# Reading a nanobody interface on a PF07103 family protein

What is the target? It is a bacterial protein of the PF07103 family, and the sequence shown may be only one of its domains.

Target sequence: MNHFERIVDRYGGWKLWDRLDFVEFDFQHLGGPLPLLKGLGRTFGKYGSVRVFPKKFVAEFLEYPVPGKKIVFQNGKVGIFNSDDDPNTFKIRNYRESFLGLRKYRRWSSLDASYFFGYAVTQYLSVPFILREYTVREVELADGGLHIDAKFPQYLHTHCEKQSYRFDKEGLLVRNDYTADIVGPWAKGAHFTTLFQEIDGLPIPTKRNVFVRLGGFATPIPVLSAILKPLKVHFR

Where does the binder sit? The site combines strand residues (E24, D26, Q28, R51, L62, K70, L231, K232) with loop residues (G45 to S49, E63, P67, G68, S83 to D86). Acidic side chains dominate, with a few basic ones (K46, R51, K232) and greasy patches at L62, P67 and L231 between them.

What is the binder? It is a nanobody, a single antibody domain that reaches its target mainly through three loops, CDR1 to CDR3. Numbering runs sequentially along each chain, not by an antibody scheme.

Starting binder sequence: DVQLQESGGGLVQAGGSLRLSCAASGSIDKFTYMGWWRQAPGKEREFVARIKSGGNTYLADSVKGRFTISIDSAENTLALQMNRLKPEDTAVYYCFARYVKRYWGQGTQVTVSS

Backbone model:
Amino acid sequence: MNHFERIVDRYGGWKLWDRLDFVEFDFQHLGGPLPLLKGLGRTFGKYGSVRVFPKKFVAEFLEYPVPGKKIVFQNGKVGIFNSDDDPNTFKIRNYRESFLGLRKYRRWSSLDASYFFGYAVTQYLSVPFILREYTVREVELADGGLHIDAKFPQYLHTHCEKQSYRFDKEGLLVRNDYTADIVGPWAKGAHFTTLFQEIDGLPIPTKRNVFVRLGGFATPIPVLSAILKPLKVHFR
Amino acid sequence: DVQLQESGGGLVQAGGSLRLSCAASGSIDKFTYMGWWRQAPGKEREFVARIKSGGNTYLADSVKGRFTISIDSAENTLALQMNRLKPEDTAVYYCFARYVKRYWGQGTQVTVSS
């Protein structure tokens, strides 16, 4: 069994992934310079929860922006629905285009925030499983971990095309490097995951910290912090 | 499917109190959050309060300080304690719970007389 397959096994294996429907969590804390500059408070967890369908690239921000509503992200599309609606109809457009030009410097609407965090959480919860398809290079690390370089297709909405992932010797994700393209080409981040909680065989990090990155070096300059309490893992 | 059944509604004098209960056909511990909505005659259904798994609560501004939402795990019920009731609180009150699907109760009438 190669190293990547051992990492997948640490996350419950392909059998878990085949059955995985959604992960639901509470945004207990969202802070740091980026949320502040974009005008975000405790918006995603105030009234409800966030439900992520990683295999479908869908995220639902429940009871958001207000009770009785939800905002749904579906791989590039974003829409506001009544909480009881099945999200089967979207305004047909590429929401990423909302960040072109000078608009990337504005404060974020609820839809802007849901696009950004929607693609982020859907991809985060699909790792390591989707990396089987998108890995372009693997490097064994001296500490027993694995470094993965990935290249994502343009149709898959994520931070940027080329990203990297570092897994520790136990197979847990500890670092994801990217550029947050919708924020700007300078928005290079080193994203750290810690304090994993295992639910039904799926390890989920409860703490996420993003720092400004210079090349491969993670500076101590913060960008974003989040505390996410997993509420439920649901299988088909 | 999960069934939700409200009880505890009725007629009460302004300034009085009522306690609504919502019973679930299965364990309420599986819900990620539960809550109460109300609908007054001729108006849209409106949010009243919700409680998340783990105890975090939120109440609408119109009822803050007067209403309290809680879960009794031993009785497997969601409760809404309504104090200092006003005629404006007159409505059908619906229990709401979130699991895989969204679940609603049938509603219980609360009438607050002047």

How are the effects known? Every structure and every binding outcome here is computed; nothing has been measured. Each round tests mutations on the incumbent, the best design so far, which at first is the starting binder.

## Round 1: Y33→G + Y58→D + R102→P

In the incumbent, Y33 in CDR1 packs against target G48 and E63 and hydrogen-bonds to E63. Y58 in CDR2 covers K46 and Y47. R102 in CDR3 lies on S83 and D84 and forms a salt bridge with D84. Do Y33→G + Y58→D + R102→P leave the binder binding the target better or worse than the incumbent?

Prediction: Worse. The incumbent stays. The model gives no reliable placement for the new side chains, so their contacts cannot be read. Glycine and proline cannot replace the polar and charged contacts of Y33 and R102, which may contribute, but the three mutations are not separated.

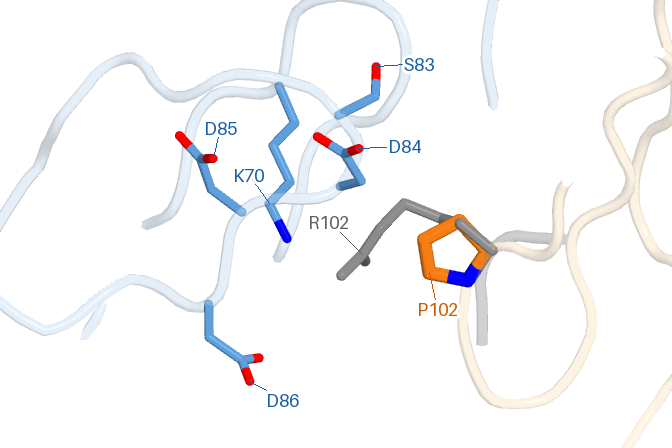
Close-up of R102→P, with the old side chain in gray, the new one in orange and target residues K70, S83, D84, D85 and D86 in blue. Dashes in these pictures mark polar contacts in a single prediction; the text counts only contacts that most of the models share.

## Round 2: Y33→R + Y99→D

Y33 returns, with the same contacts to G48 and E63. Its partner is Y99 in CDR3, whose backbone hydrogen-bonds to target R51 while its ring rests on K232. Does Y33→R + Y99→D strengthen how the binder holds onto the target?

Prediction: No, binding gets much weaker. The incumbent stays. Again the new side chains have no dependable position. Arginine near acidic E63 might have looked promising, so simple charge matching does not explain the result, and the cause remains open.

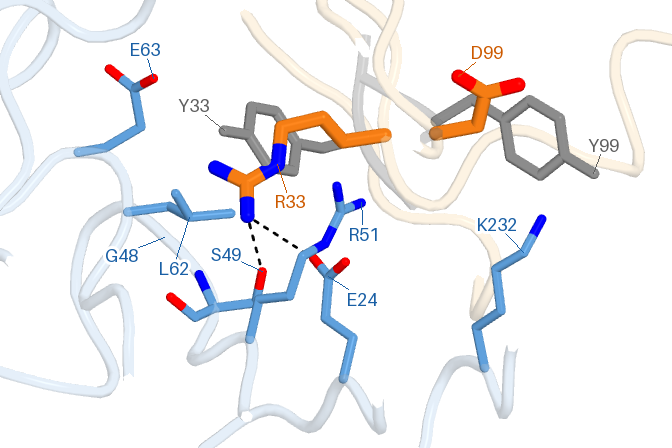
Close-up of Y33→R + Y99→D with target residues E24, G48, S49, R51, L62, E63 and K232.

## Round 3: V100→L + R102→Y

V100 in CDR3 makes a backbone hydrogen bond to R51 and packs on H234. R102 has its salt bridge with D84 and its contact with S83. Could V100→L + R102→Y weaken the interaction with the target?

Prediction: Unlikely; it should stay similar. The incumbent stays. L100 keeps both contacts and adds F22. Y102 gives up the salt bridge but still covers S83 and D84, and it gains a hydrogen bond to E63. Elsewhere, T32 loses its packing on K232 and K52 a hydrogen bond to the backbone of G45. Gains and losses may simply offset each other.

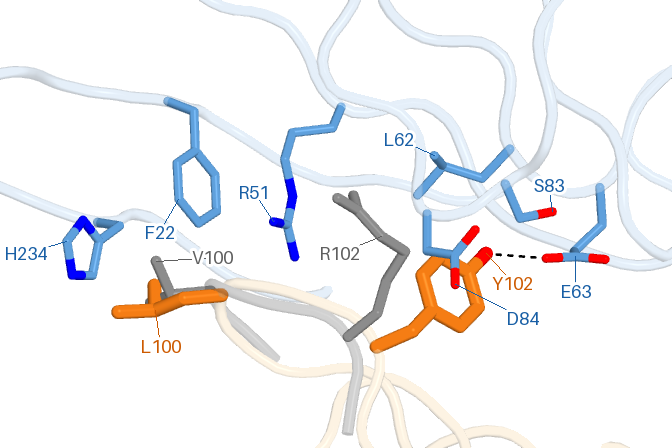
Close-up of V100→L + R102→Y with target residues F22, R51, L62, E63, S83, D84 and H234.

## Round 4: Y33→L + G54→N

Y33 still packs on G48 and E63, with its hydrogen bond to E63. G54 in CDR2 has no steady contact with the target. If Y33→L + G54→N went into the binder, would the complex be more or less stable?

Prediction: More stable. This design becomes the incumbent. L33 only grazes Y47 and G48, but N54 hydrogen-bonds to D26 and packs on L231, and nearby N56 also gains a hydrogen bond to D26. R98 loses a salt bridge with E60, and R102 its packing on D84. A neutral polar side chain plausibly suits acidic D26, though the round does not show which mutation helps.

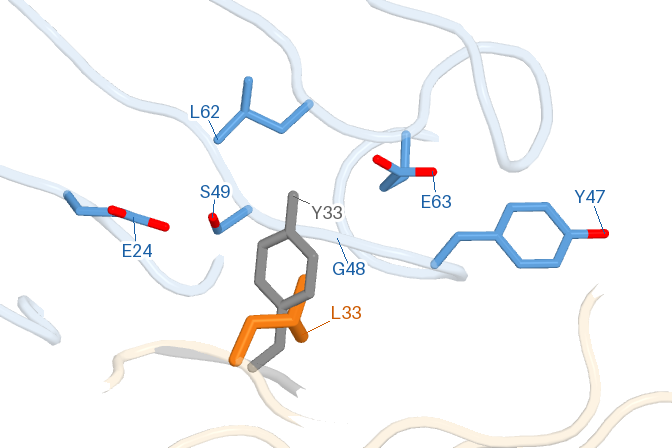
Close-up of Y33→L with target residues E24, Y47, G48, S49, L62 and E63.

## Round 5: T32→A + S53→G

T32 in CDR1 hydrogen-bonds to E24 and packs on E24, L231 and K232. S53 in CDR2 just brushes L231. What would you expect if T32→A + S53→G were applied to the binder and then tested against the target?

Prediction: Expect weaker binding, likely. The incumbent stays. A32 still packs on E24 and L231 but has no hydrogen bond, and G53 brushes L231 as before. D29 gains a backbone hydrogen bond to K232, while Y99 loses its packing there. Alanine has no polar group to offer E24, a likely part of the cost.

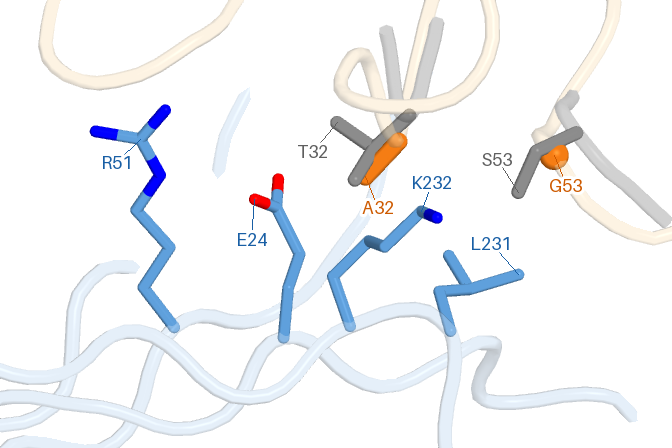
Close-up of T32→A + S53→G with target residues E24, R51, L231 and K232.

## Round 6: Y99→D

Here Y99 changes alone. It makes a backbone hydrogen bond to R51, and its side chain packs on K232. Can you tell me whether binding to the target gets worse or better with the Y99→D variant?

Prediction: Most likely neither. The incumbent stays. D99 keeps the backbone hydrogen bond to R51 but not the packing on K232. K52 now reaches L231 and R102 packs on S83, while W37 loses G68. The surviving contact belongs to the backbone, which may be why the side chain matters little here.

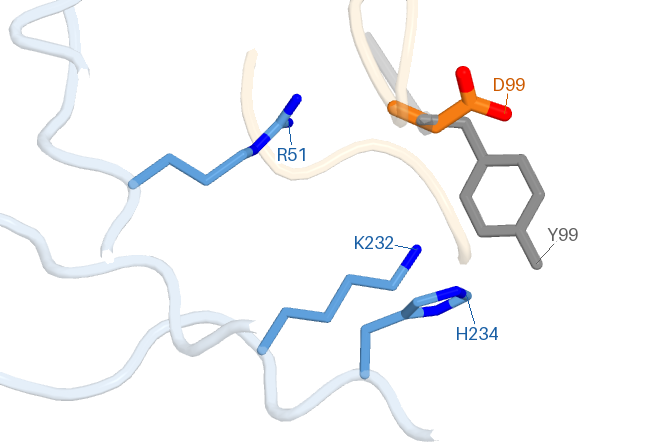
Close-up of Y99→D with target residues R51, K232 and H234.

## Round 7: L33→F + N54→D

L33 only grazes Y47 and G48. N54 hydrogen-bonds to D26 and packs on L231. Do L33→F + N54→D leave the binder binding better or worse than the incumbent?

Prediction: Worse. The incumbent stays. F33 gains packing on G48, L62 and E63, but D54 now sits close to D26, and N56 loses its hydrogen bond to that residue. R102 picks up packing on S83. Two negative charges side by side should repel, a probable cause, although F33 is not cleared.

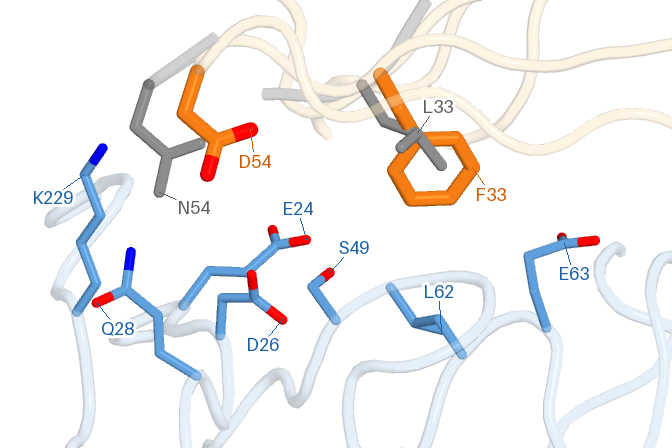
Close-up of L33→F + N54→D with target residues E24, D26, Q28, S49, L62, E63 and K229.

## Round 8: K52→L

K52 in CDR2 looks well used: it has a salt bridge with D26, packs on D26 and G48, and hydrogen-bonds to the backbone of G45 and G48. Does K52→L strengthen how the binder holds onto the target?

Prediction: Yes, it strengthens binding. This design becomes the incumbent. L52 packs on D26 and L231 and makes none of the lysine's polar contacts. Greasy leucine against greasy L231 is a sensible match, but the contacts alone do not explain why it outweighs a lost salt bridge.

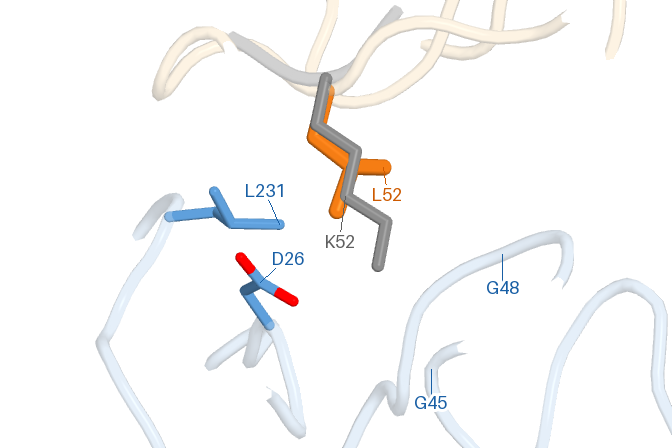
Close-up of K52→L with target residues D26, G45, G48 and L231.

## Round 9: S53→D + Y58→G

S53 barely reaches L231, while Y58 covers K46 and Y47. Could S53→D + Y58→G weaken the interaction with the target?

Prediction: Yes, it likely weakens it. The incumbent stays. D53 packs on L231 and gains a salt bridge with K232, D29 adds a backbone hydrogen bond to K232, and R98 gains a salt bridge with E24 and a hydrogen bond to S49. Against that, G58 hardly meets K46, L33 loses G48, and V100 loses its backbone hydrogen bond to R51. Glycine has no side chain to cover K46 and Y47, which may outweigh the gains.

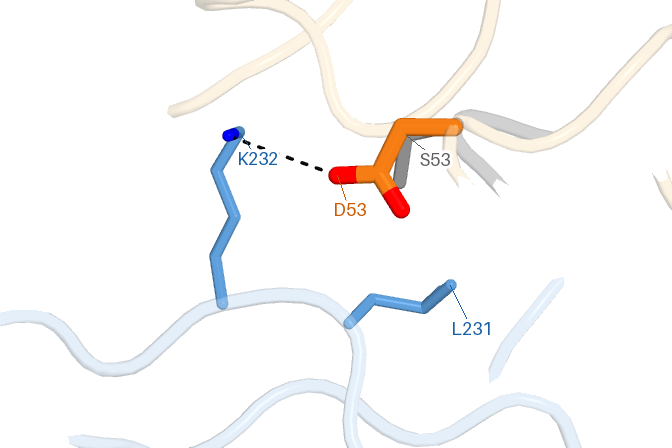
Close-up of S53→D with target residues L231 and K232.

## Round 10: Y99→E + R102→N

Y99 offers its backbone hydrogen bond to R51 and packing on K232. R102 now forms salt bridges with E63 and D84 and packs on S83. If Y99→E + R102→N went into the binder, would the complex be more or less stable?

Prediction: More stable. This design becomes the incumbent. E99 keeps the backbone hydrogen bond to R51. N102 replaces the salt bridges with hydrogen bonds to D84 and to the backbone of S83, and W37 loses G68. An acidic side chain may suit the basic surroundings of R51 and K232, but the pair is not separated.

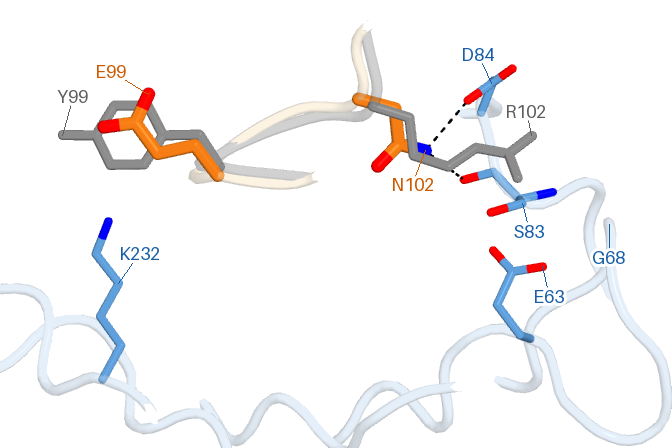
Close-up of Y99→E + R102→N with target residues E63, G68, S83, D84 and K232.

## Round 11: N54→K + Y58→E

N54 hydrogen-bonds to D26 and packs on L231; Y58 packs on K46 and Y47. What would you expect if N54→K + Y58→E were applied to the binder and then tested against the target?

Prediction: Expect much weaker binding. The incumbent stays. K54 keeps L231 but loses the hydrogen bond to D26. E58 still packs on K46 and Y47 and even gains a salt bridge with K46. V100 gains H234, while W37 loses P67. These contacts do not account for so large a drop.

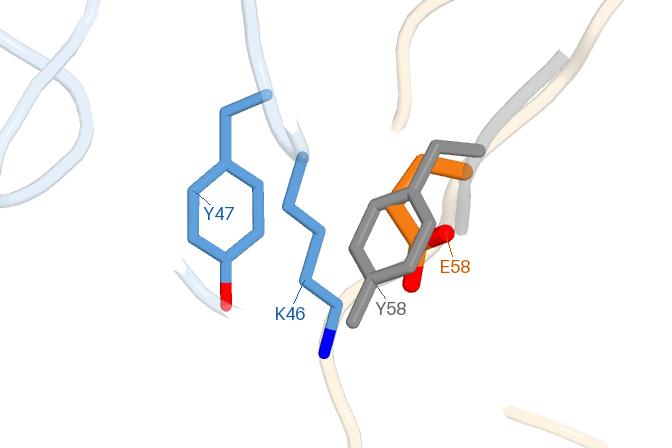
Close-up of Y58→E with target residues K46 and Y47.

## Round 12: F96→D + R98→A

Both residues lie in CDR3. F96 scarcely meets E63, whereas R98 packs on L62, forms a salt bridge with E63 and hydrogen-bonds to S83. Can you tell me whether binding gets worse or better with the F96→D + R98→A variant?

Prediction: Much worse, most likely. The incumbent stays. The new side chains cannot be placed reliably. Alanine is too small and too plain to replace R98's contacts, a likely factor, but F96→D may matter as well.

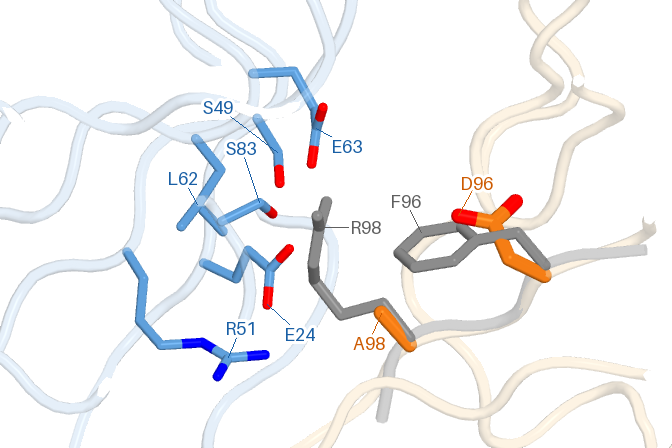
Close-up of F96→D + R98→A, the variant laid onto the earlier design's pose, with target residues E24, S49, R51, L62, E63 and S83.

## Round 13: R98→Y + E99→D + N102→R

R98 holds L62, E63 and S83 as before. E99 has its backbone hydrogen bond to R51, and N102 hydrogen-bonds to D84 and the backbone of S83. Do R98→Y + E99→D + N102→R leave the binder binding better or worse than the incumbent?

Prediction: Better. This design becomes the incumbent. Y98 packs on L62 and E63 and hydrogen-bonds to E63 and S83. D99 keeps the R51 contact. R102 forms salt bridges with E63 and D84, packs on S83 and shares a backbone-to-backbone hydrogen bond with it. L33 gains L62, W37 gains G68 and K101 gains D84, while R50 loses a hydrogen bond to the backbone of Y47 and V100 its backbone bond to R51. Possibly R102 takes over the positive charge that R98 gave up, but credit belongs to the set.

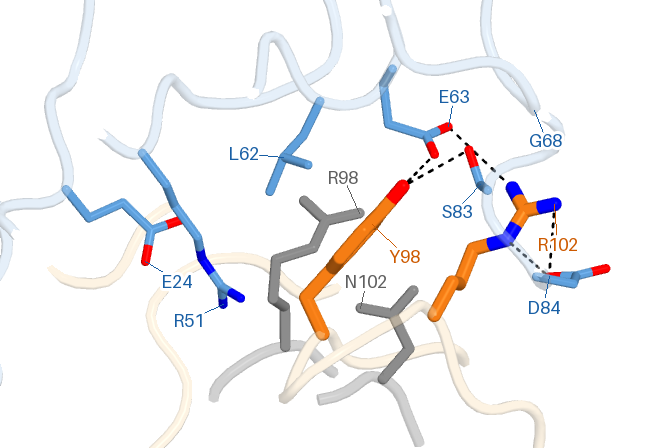
Close-up of R98→Y + N102→R with target residues E24, R51, L62, E63, G68, S83 and D84.

## Round 14: R102→N

R102 now changes alone, from the contacts just described with E63, S83 and D84. Does R102→N strengthen how the binder holds onto the target?

Prediction: No, binding gets much weaker. The incumbent stays. N102 has no dependable position in the model. Asparagine is acceptable in round 10, where R98 still pairs with E63; with Y98 in place, losing R102 removes the positive charge facing E63 and D84, a plausible reason for the drop.

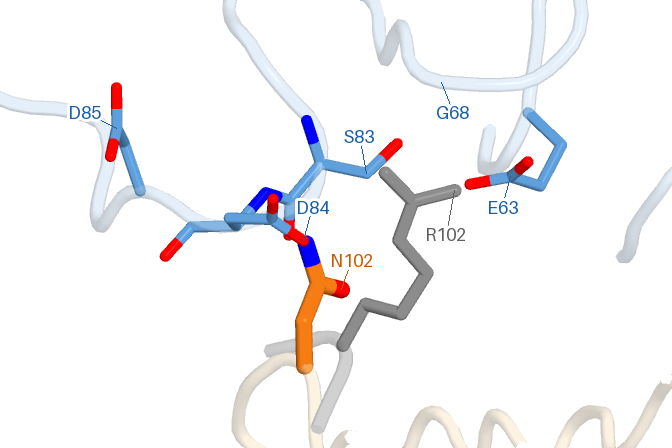
Close-up of R102→N, the variant laid onto the earlier design's pose, with target residues E63, G68, S83, D84 and D85.

## What does this target want from a binder?

The overall best is the round 13 design, predicted to bind far better than the starting binder.

Final binder sequence: DVQLQESGGGLVQAGGSLRLSCAASGSIDKFTLMGWWRQAPGKEREFVARILSNGNTYLADSVKGRFTISIDSAENTLALQMNRLKPEDTAVYYCFAYDVKRYWGQGTQVTVSS

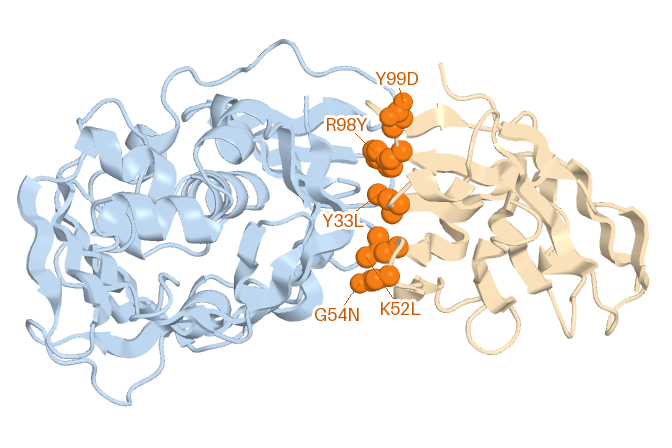
The whole final complex, with the target in pale blue, the binder in pale orange and the side chains that differ from the start as orange spheres.

Which positions carry the interface? In CDR3, the predictions favor an arginine at 102 facing E63 and D84 when 98 is tyrosine; that need is tested alone. Position 98 seems to want a sizeable side chain that covers L62 and bonds with E63, as arginine and tyrosine both do. Position 99 is tolerant, since its steady contact with R51 comes from the backbone.

In CDR2, leucine at 52 is favored over lysine, also tested alone. Asparagine at 54 appears to suit D26 better than a charged aspartate or lysine, and tyrosine at 58 looks worth keeping over K46 and Y47, since aspartate, glycine and glutamate all appear in losing rounds. In CDR1, threonine at 32 suits E24, and leucine at 33 sits in every improved design. The evidence at 54, 58, 32 and 33 comes from combined mutations, so it is suggestive only.

What should be avoided? The predictions advise against placing negative charge beside D26, stripping the positive charge that faces E63 and D84, and assuming that a new salt bridge guarantees a gain: rounds 9 and 11 each add one and still lose.